# Designing a minibinder for a phage tail fiber assembly protein

The target is a phage tail fiber assembly protein from Gammaproteobacteria.

Target sequence: MERIEVLSAAHPRHYAADPDSITLDVLFAHLPEQVQFAARKDDSEEHGRELYSRAVFGEFGDIEVITPSPPTETQQQARLNEELKQAATAMAPLKDADTLGIISDAERQRLTAWQRYRVTLYRLPQSDGWPTEVNWPEMPQ

Starting binder sequence: SVKEIFKAISMGAKFIFETYMFLLKKLKKKKPTKSVDKAIDMLFDIKYDFYDDFLETYFDGGDPKKLDEVIKKFEKNIEDFKKRFEKVKKEVEQ

Modelled complex:
């Protein structure tokens, strides 16, 4: 069994998505450079439990809490464009049936649902929460 | 504070480990033997037995009696290790 020796560690941080671990930049004796290592209280590796303990006691300074970045304008616009494209694709044959006068009652209800969905999507960039807190409408089925 | 007390004790234990690990690495460079390797493994065992008990004590509220037991066990294990260390040192330096 090869024992893994920790030479140094720095920059303790919690990622909000994984609150049960502390991530550090660790220099291990068997490696030439620092690596990121996620240490856990119940880590299966002995050096993981050691690093977690030392970080909790403050040896490496305060543990930074890293929250996910809010969605960007670019990310939300891309999602909006994709959902608008899906709506247009779903609506096209329903609109054709309506134009030809052969749309069924069920098809008309689906078309109306897609129309409401698309209007809601169109208005999202004008909403107070755009782009960080967006109430995405539920896609029709 | 309880956290600062635990930090201080942890750093003391780390210092002891690092000191003996440094010395054992010097002996290993001079004469790489199974006896040196076994002493290194023993030192790792002592360190991790300590940190496992120590962390459990911290999250259980830092009971002073339980903490004292953890420290005394570590000290006893280090005293036993010192005897092995001196034996290994004599083997390598002779």
């Amino acid at each position: 069994m090869e024992r893994i020796e920790v030479l140094s560690a720095a920059h303790p941080r919690h990622y909000a998505a994984d609150p049960d671990s502390i991530t550090l930049d660790v220099l291990f004796a068997h490696l030439p450079e620092q690596v990121q290592f996620a240490a856990r209280k119940d880590d299966s590796e002995e050096h993981g439990r050691e690093l977690y303990s030392r970080a909790v006691f403050g040896e490496f300074g305060d543990i930074e809490v890293i929250t996910p970045s809010p969605p960007t304008e670019t990310q939300q616009q891309a999602r909006l464009n994709e959902e608008l494209k899906q709506a247009a694709t779903a609506m096209a044959p329903l609109k054709d049936a309506d134009t030809l006068g052969i749309i069924s009652d069920a098809e008309r209800q689906r078309l109306t649902a897609w129309q409401r969905y698309r209007v809601t999507l169109y208005r999202l960039p004008q909403s107070d929460g755009w782009p960080t807190e967006v109430n995405w409408p539920e896609m029709p089925q | 504070s309880v956290k600062e007390i635990f930090k201080a004790i942890s750093m003391g234990a780390k210092f002891i480990f690092e000191t003996y690990m440094f010395l054992l690495k010097k002996l290993k460079k001079k004469k790489p033997t199974k006896s040196v390797d076994k002493a290194i493994d023993m030192l790792f065992d002592i360190k991790y037995d300590f940190y496992d008990d120590f962390l459990e004590t911290y999250f259980d509220g830092g009971d002073p009696k339980k903490l004292d037991e953890v420290i005394k066990k570590f000290e006893k294990n280090i005293e036993d290790f010192k005897k092995r260390f001196e034996k290994v040192k004599k083997e390598v330096e002779q």

All structures and binding outcomes here are computed, not measured.

## The surface around target Phe57

Problem: Is K7R+K25N predicted to strengthen or weaken binding?

Solution: Neither; predicted binding stays about the same, and the starting design remains the baseline. On binder helix 1, Arg7 still rests against target Phe57 and Gly58, but also reaches Glu59 and hydrogen-bonds to the Phe57 backbone. Binder Asn25 gives up the lysine's salt bridge to target Glu5. Gain and loss may cancel.

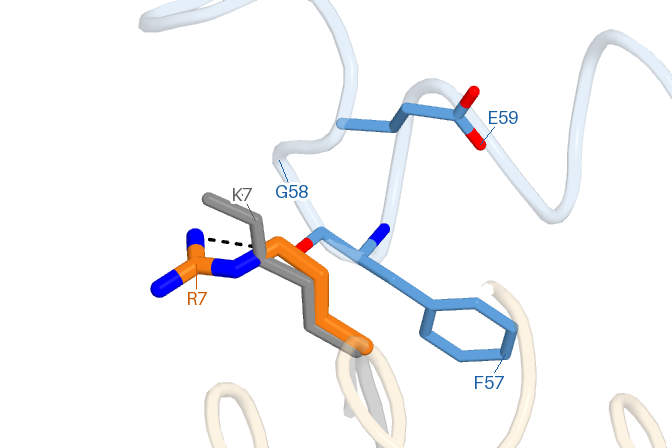
K7R beside target Phe57, Gly58 and Glu59, with the old side chain gray, the new one orange and target residues blue. Only one of the repeated predictions is pictured each time, with dashes for its possible hydrogen bonds; only those that persist from model to model count as bonds in the text.

Problem: Is Y58A+F59D positive, negative or null for affinity?

Solution: Negative, the prediction says. On binder helix 2, Tyr58 covers target Val56 and Phe57, while its neighbor Phe59 lies against target Lys41, Tyr52 and Val56. Alanine keeps only the Phe57 contact, and aspartate trades its predecessor's packing for a salt bridge to Lys41. The charge pair apparently cannot repay the lost aromatic surface.

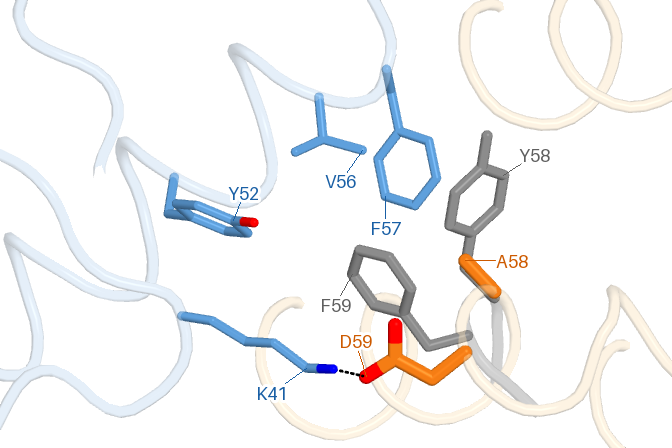
Y58A+F59D with target Lys41, Tyr52, Val56 and Phe57.

Problem: Would you classify K3R+S10N+D41Q+L55P as affinity-enhancing, affinity-reducing or neutral?

Solution: Strongly affinity-reducing, as modelled. In the baseline, binder Lys3 and Ser10 touch target Phe57, binder Asp41 pairs with target Arg3, and binder Leu55 meets target Tyr52 and Ser53. The mutant cannot be placed reliably, so its contacts are unknown. Proline lacks the backbone NH a helix needs and may disrupt helix 2, though its effect is not isolated.

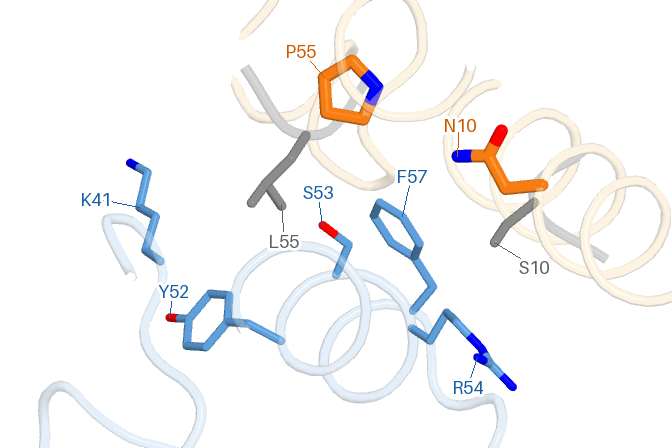
S10N+L55P overlaid on the baseline pose, with target Lys41, Tyr52, Ser53, Arg54 and Phe57.

## The patches at target Arg3, Glu50 and Glu59

Problem: What happens to binding when the binder carries K14F+F44V?

Solution: Predicted binding deteriorates sharply, and no dependable bound arrangement emerges. Phenylalanine cannot reproduce the salt bridge from binder Lys14 to target Glu59. On helix 2, binder Phe44 lies across target Arg3 and Glu5, whereas valine is shorter and less suited to a helix. Either mutation could contribute.

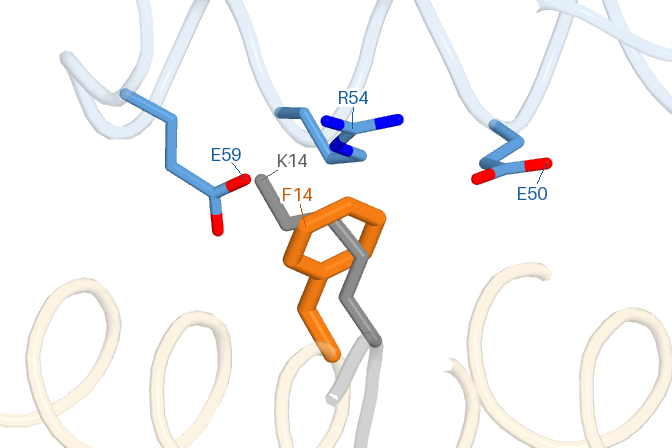
K14F with target Glu50, Arg54 and Glu59.

Problem: Suppose someone swaps in F44K+K47R+Y48N+F54L. Is that an upgrade or a downgrade?

Solution: A predicted downgrade. Binder Lys44 touches target Arg3 but loses Glu5. Binder Asn48 hydrogen-bonds to target Glu46, abandoning the tyrosine's contacts with His47 and Glu50. Binder Arg47 and Leu54 keep their respective target partners, Glu50 and Phe57. Replacing a ring with a positive charge beside target Arg3 is one plausible cost.

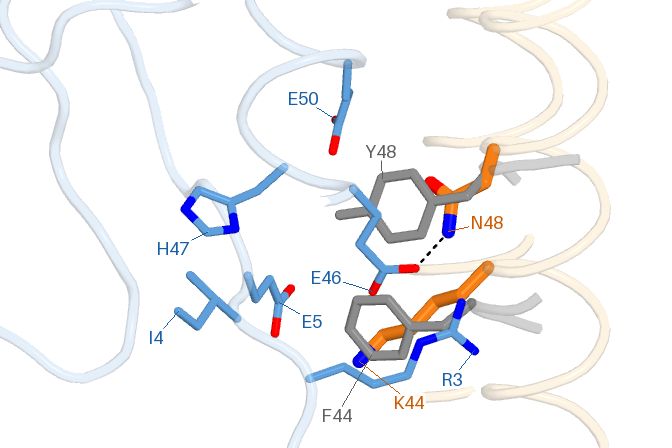
F44K+Y48N with target Arg3, Ile4, Glu5, Glu46, His47 and Glu50.

Problem: Is binding lost, kept or gained with F44H+K47E+F54Y+Y58H?

Solution: Computed binding declines steeply, leaving no trustworthy complex to inspect. K47E puts a negative charge where the binder had a salt bridge to target Glu50, which should cause repulsion. The other mutations bring more polar rings to sites that contact target Arg3, Glu5, Val56 and Phe57, perhaps making burial less favorable.

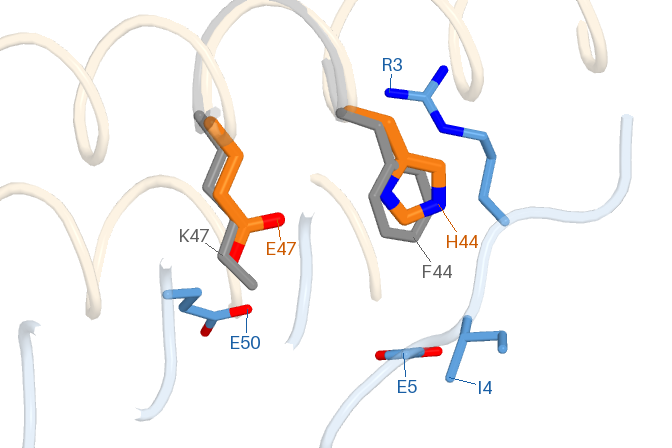
F44H+K47E overlaid on the baseline pose, with target Arg3, Ile4, Glu5 and Glu50.

Problem: Is K14N+D41N predicted to strengthen or weaken binding?

Solution: It is predicted to strengthen it, and this mutant becomes the baseline. Both asparagines only graze the target, so salt bridges to target Glu59 and Arg3 disappear. So does the close approach of like charges between binder Lys14 and target Arg54. Meanwhile, binder Lys7 and Met11 settle against target Glu59, and binder Ser10 hydrogen-bonds to it. Less repulsion and a closer fit of helix 1 may explain the gain, but neither mutation can be credited alone.

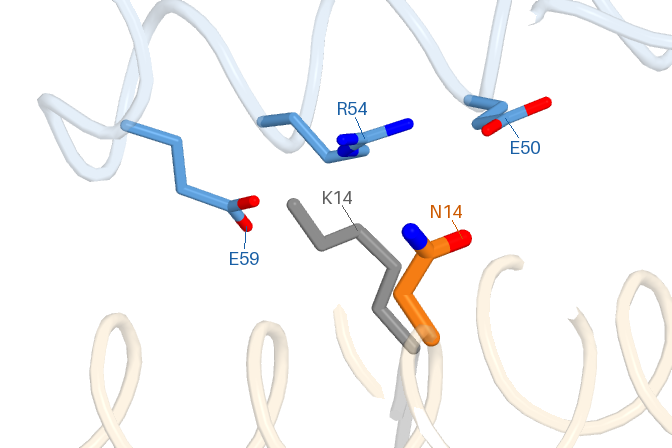
K14N with target Glu50, Arg54 and Glu59.

## The target helix from Glu46 to Phe57

Problem: How would you rate S10P+F44W+D52E+F59Y for affinity: positive, negative or null?

Solution: Strongly negative, by prediction. Binder Pro10 loses the hydrogen bond to target Glu59, and binder Lys3, Phe6 and Lys7 all leave target Phe57, suggesting that proline distorts helix 1. Binder Trp44 misses target Ile4, which the baseline phenylalanine reaches. Binder Glu52 keeps the salt bridge to target Arg49, while binder Tyr59 hydrogen-bonds to target Tyr52 but loses Val56.

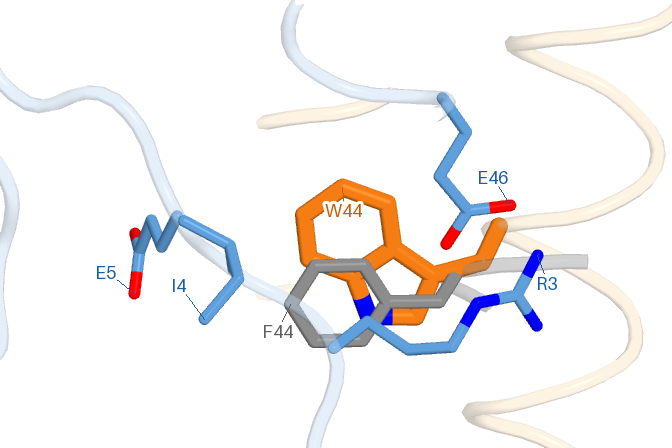
F44W with target Arg3, Ile4, Glu5 and Glu46.

Problem: Is K3E+Y51K affinity-enhancing, affinity-reducing or neutral?

Solution: It is expected to reduce affinity greatly, and its position on the target is uncertain. Binder Tyr51, in helix 2, normally lies against target Glu50 and Arg54. Lysine offers no flat ring and may repel that arginine. K3E also reverses a binder charge beside target Phe57, so the blame cannot be divided.

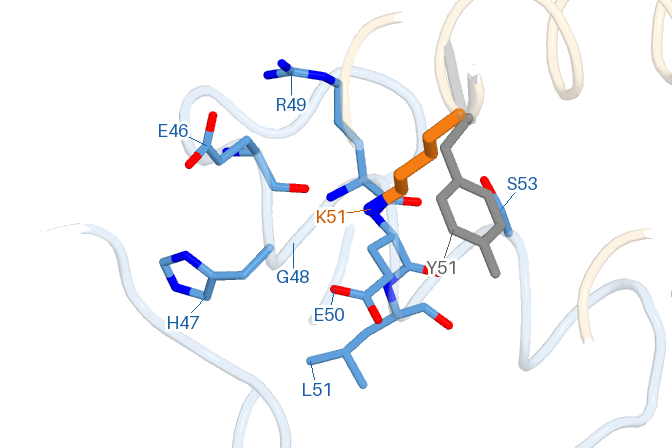
Y51K overlaid on the baseline pose, with target residues including Glu46, Arg49, Glu50 and Ser53.

Problem: What happens to binding with S10R+N14W+K47Y+D52Q?

Solution: Modelled binding deteriorates badly, with no convincing way to dock. Arginine and tryptophan replace small helix 1 residues near target Arg54, Phe57 and Glu59, possibly crowding that surface. The other mutations remove the binder charges that pair with target Glu50 and Arg49. Which change matters most is unresolved.

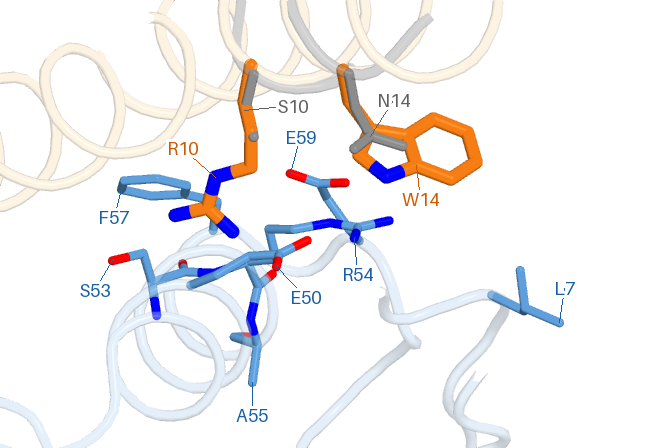
S10R+N14W overlaid on the baseline pose, with target residues including Leu7, Glu50, Arg54, Phe57 and Glu59.

## The target's N-terminal segment and nearby Glu46

Problem: Suppose the binder takes on K25V+D45A. Is that an upgrade or a downgrade?

Solution: A large downgrade in predicted binding. Binder Lys25 on helix 1 and Asp45 on helix 2 form salt bridges with target Glu5 and Arg3, respectively. Neither small, uncharged replacement stays in contact, and binder Tyr48 also loses its hydrogen bond to target Glu50. Since an earlier mutant tolerates losing the Glu5 bridge, D45A is the likelier culprit, although valine may carry its own cost.

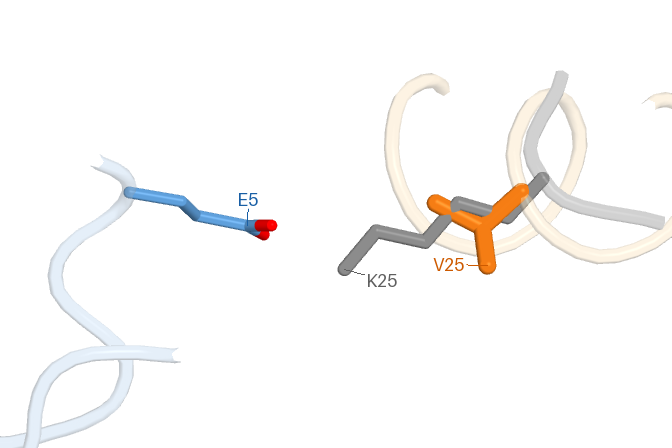
K25V with target Glu5.

Problem: Is binding lost, kept or gained with F6Y+K31R+Y48A+L55I?

Solution: It is gained, according to the prediction, and these mutations join the baseline. Binder Tyr6 keeps the contact with target Phe57, and binder Ile55 keeps those with target Ser53 and Phe57. Position 31, in a binder loop, has no lasting contact before or after. Binder Ala48 retains target Glu46 but releases His47 and Glu50, while binder Glu56 gains a salt bridge to target Lys41. That bridge and alanine's preference for helices may help, but the contacts do not single out a cause.

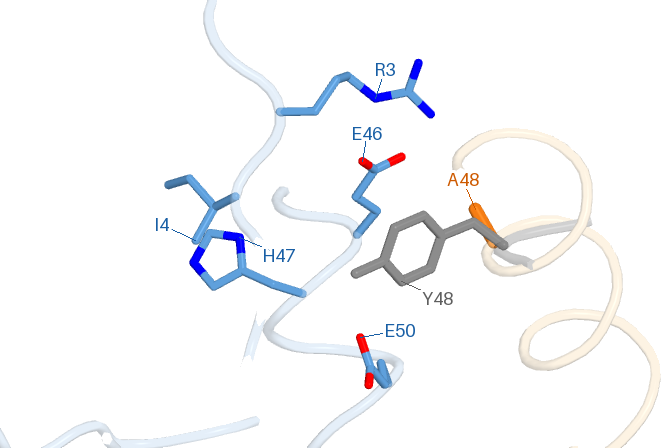
Y48A with target Arg3, Ile4, Glu46, His47 and Glu50.

Problem: Is K25R+F44V predicted to strengthen or weaken binding?

Solution: It is predicted to weaken it greatly. Binder Arg25 preserves the salt bridge to target Glu5. Binder Val44, however, reaches only target Arg3, where phenylalanine spans Arg3, Ile4 and Glu5. A backbone hydrogen bond that links binder Asn41 to target Arg3 in this baseline also goes. Both mutants containing F44V fare very poorly, which points to the missing ring.

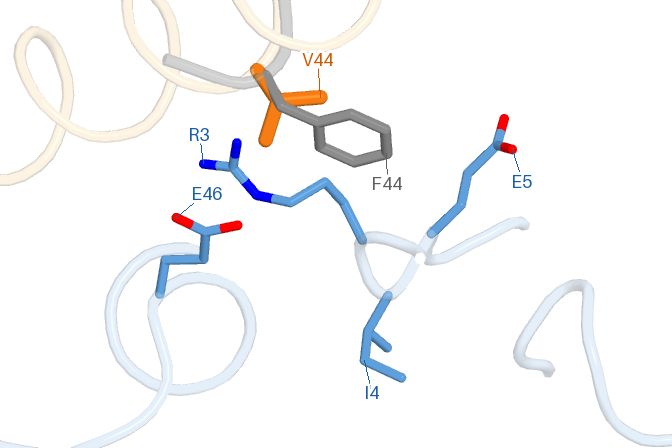
F44V with target Arg3, Ile4, Glu5 and Glu46.

## Packing at target Phe57 and Arg3

Problem: Is Y6M+S10F positive, negative or null for affinity?

Solution: Negative, as computed. Binder Met6 only brushes target Phe57, against which the tyrosine rests. Binder Phe10 contacts target Ser53, Arg54 and Phe57 but sacrifices serine's hydrogen bond to Glu59. New links appear, including a salt bridge from binder Glu18 to target Arg54, yet binder Lys3 and Lys7 lose contacts. The start of helix 1 seems to sit less snugly.

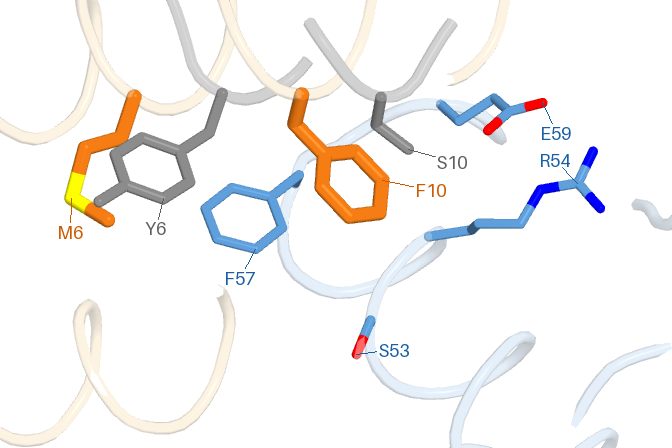
Y6M+S10F with target Ser53, Arg54, Phe57 and Glu59.

Problem: Would you call S10G+F17W+D52K+F54R affinity-enhancing, affinity-reducing or neutral?

Solution: Neutral in the prediction, so the baseline stands. Binder Gly10 loses the hydrogen bond to target Glu59 and the contact with Phe57, and binder Lys52 lets go of target Arg49. In exchange, binder Trp17 leans on target Glu5. Binder Arg54 stays against target Phe57 while adding a hydrogen bond to Ser53 and a salt bridge to Glu59. These gains plausibly offset the losses.

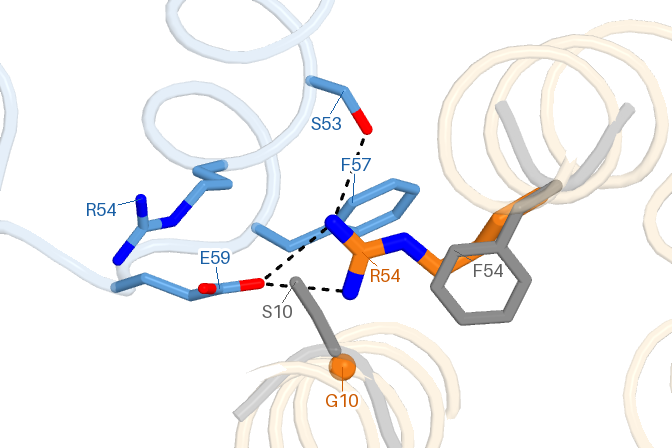
S10G+F54R with target Ser53, Arg54, Phe57 and Glu59.

Problem: What happens to binding when the binder carries F44Y+D45E?

Solution: Binding is expected to deteriorate. Binder Glu45 maintains the salt bridge to target Arg3, but binder Tyr44 touches only that arginine, losing target Ile4 and Glu5. Binder Asn41 exchanges its backbone hydrogen bond with target Arg3 for a different hydrogen bond. The added hydroxyl or the longer acid may upset a close fit.

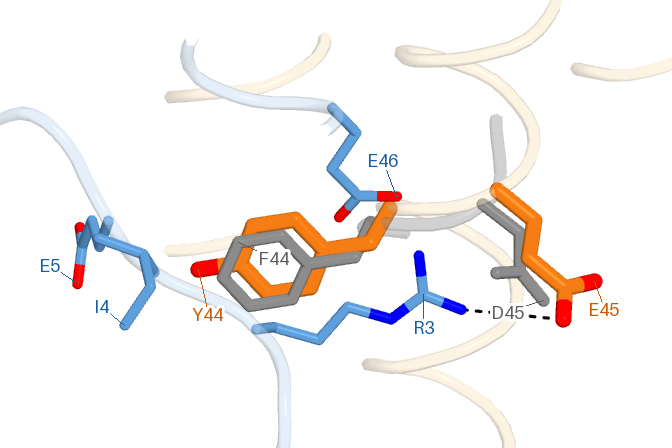
F44Y+D45E with target Arg3, Ile4, Glu5 and Glu46.

## The whole interface

The best design carries K14N+D41N and F6Y+K31R+Y48A+L55I. It is predicted to bind better than the start, with a confidently modelled interface.

Final binder sequence: SVKEIYKAISMGANFIFETYMFLLKKLKKKRPTKSVDKAINMLFDIKADFYDDFIETYFDGGDPKKLDEVIKKFEKNIEDFKKRFEKVKKEVEQ

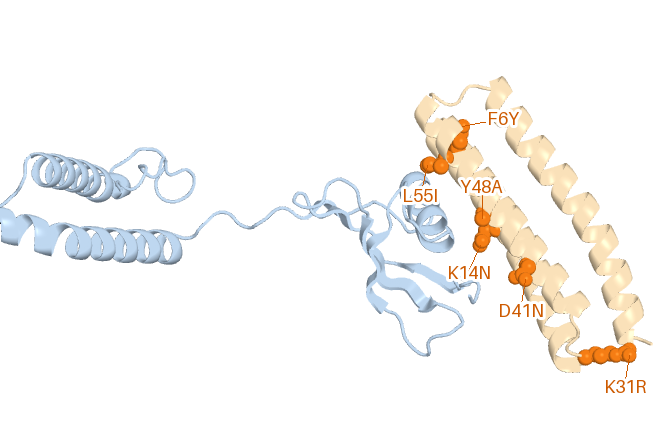
The final complex, with the target pale blue, the binder pale orange and side chains that differ from the start as orange spheres.

The predictions favor a binder that surrounds target Phe57, here using Lys3, Tyr6, Lys7, Ser10, Phe54, Ile55 and Tyr58. They also favor aromatic cover nearby, with binder Tyr51 on target Glu50 and Arg54, and binder Phe59 on target Lys41 and Tyr52. At the target's Arg3 to Glu5 segment, they prefer phenylalanine at binder position 44 beside aspartate at 45. Every mutant that replaces Phe44 fares worse, although each carries other mutations too.

Binder Lys25, Lys47, Asp52 and Glu56 supply complementary charges, though the bridges from 25 and 52 can apparently be traded for other contacts. Small side chains suit binder positions 10 and 48, and neutral asparagines suit 14 and 41. The predictions argue against proline in either helix, bulky residues at 10 and 14, and removing both rings at 58 and 59 or both charges at 25 and 45.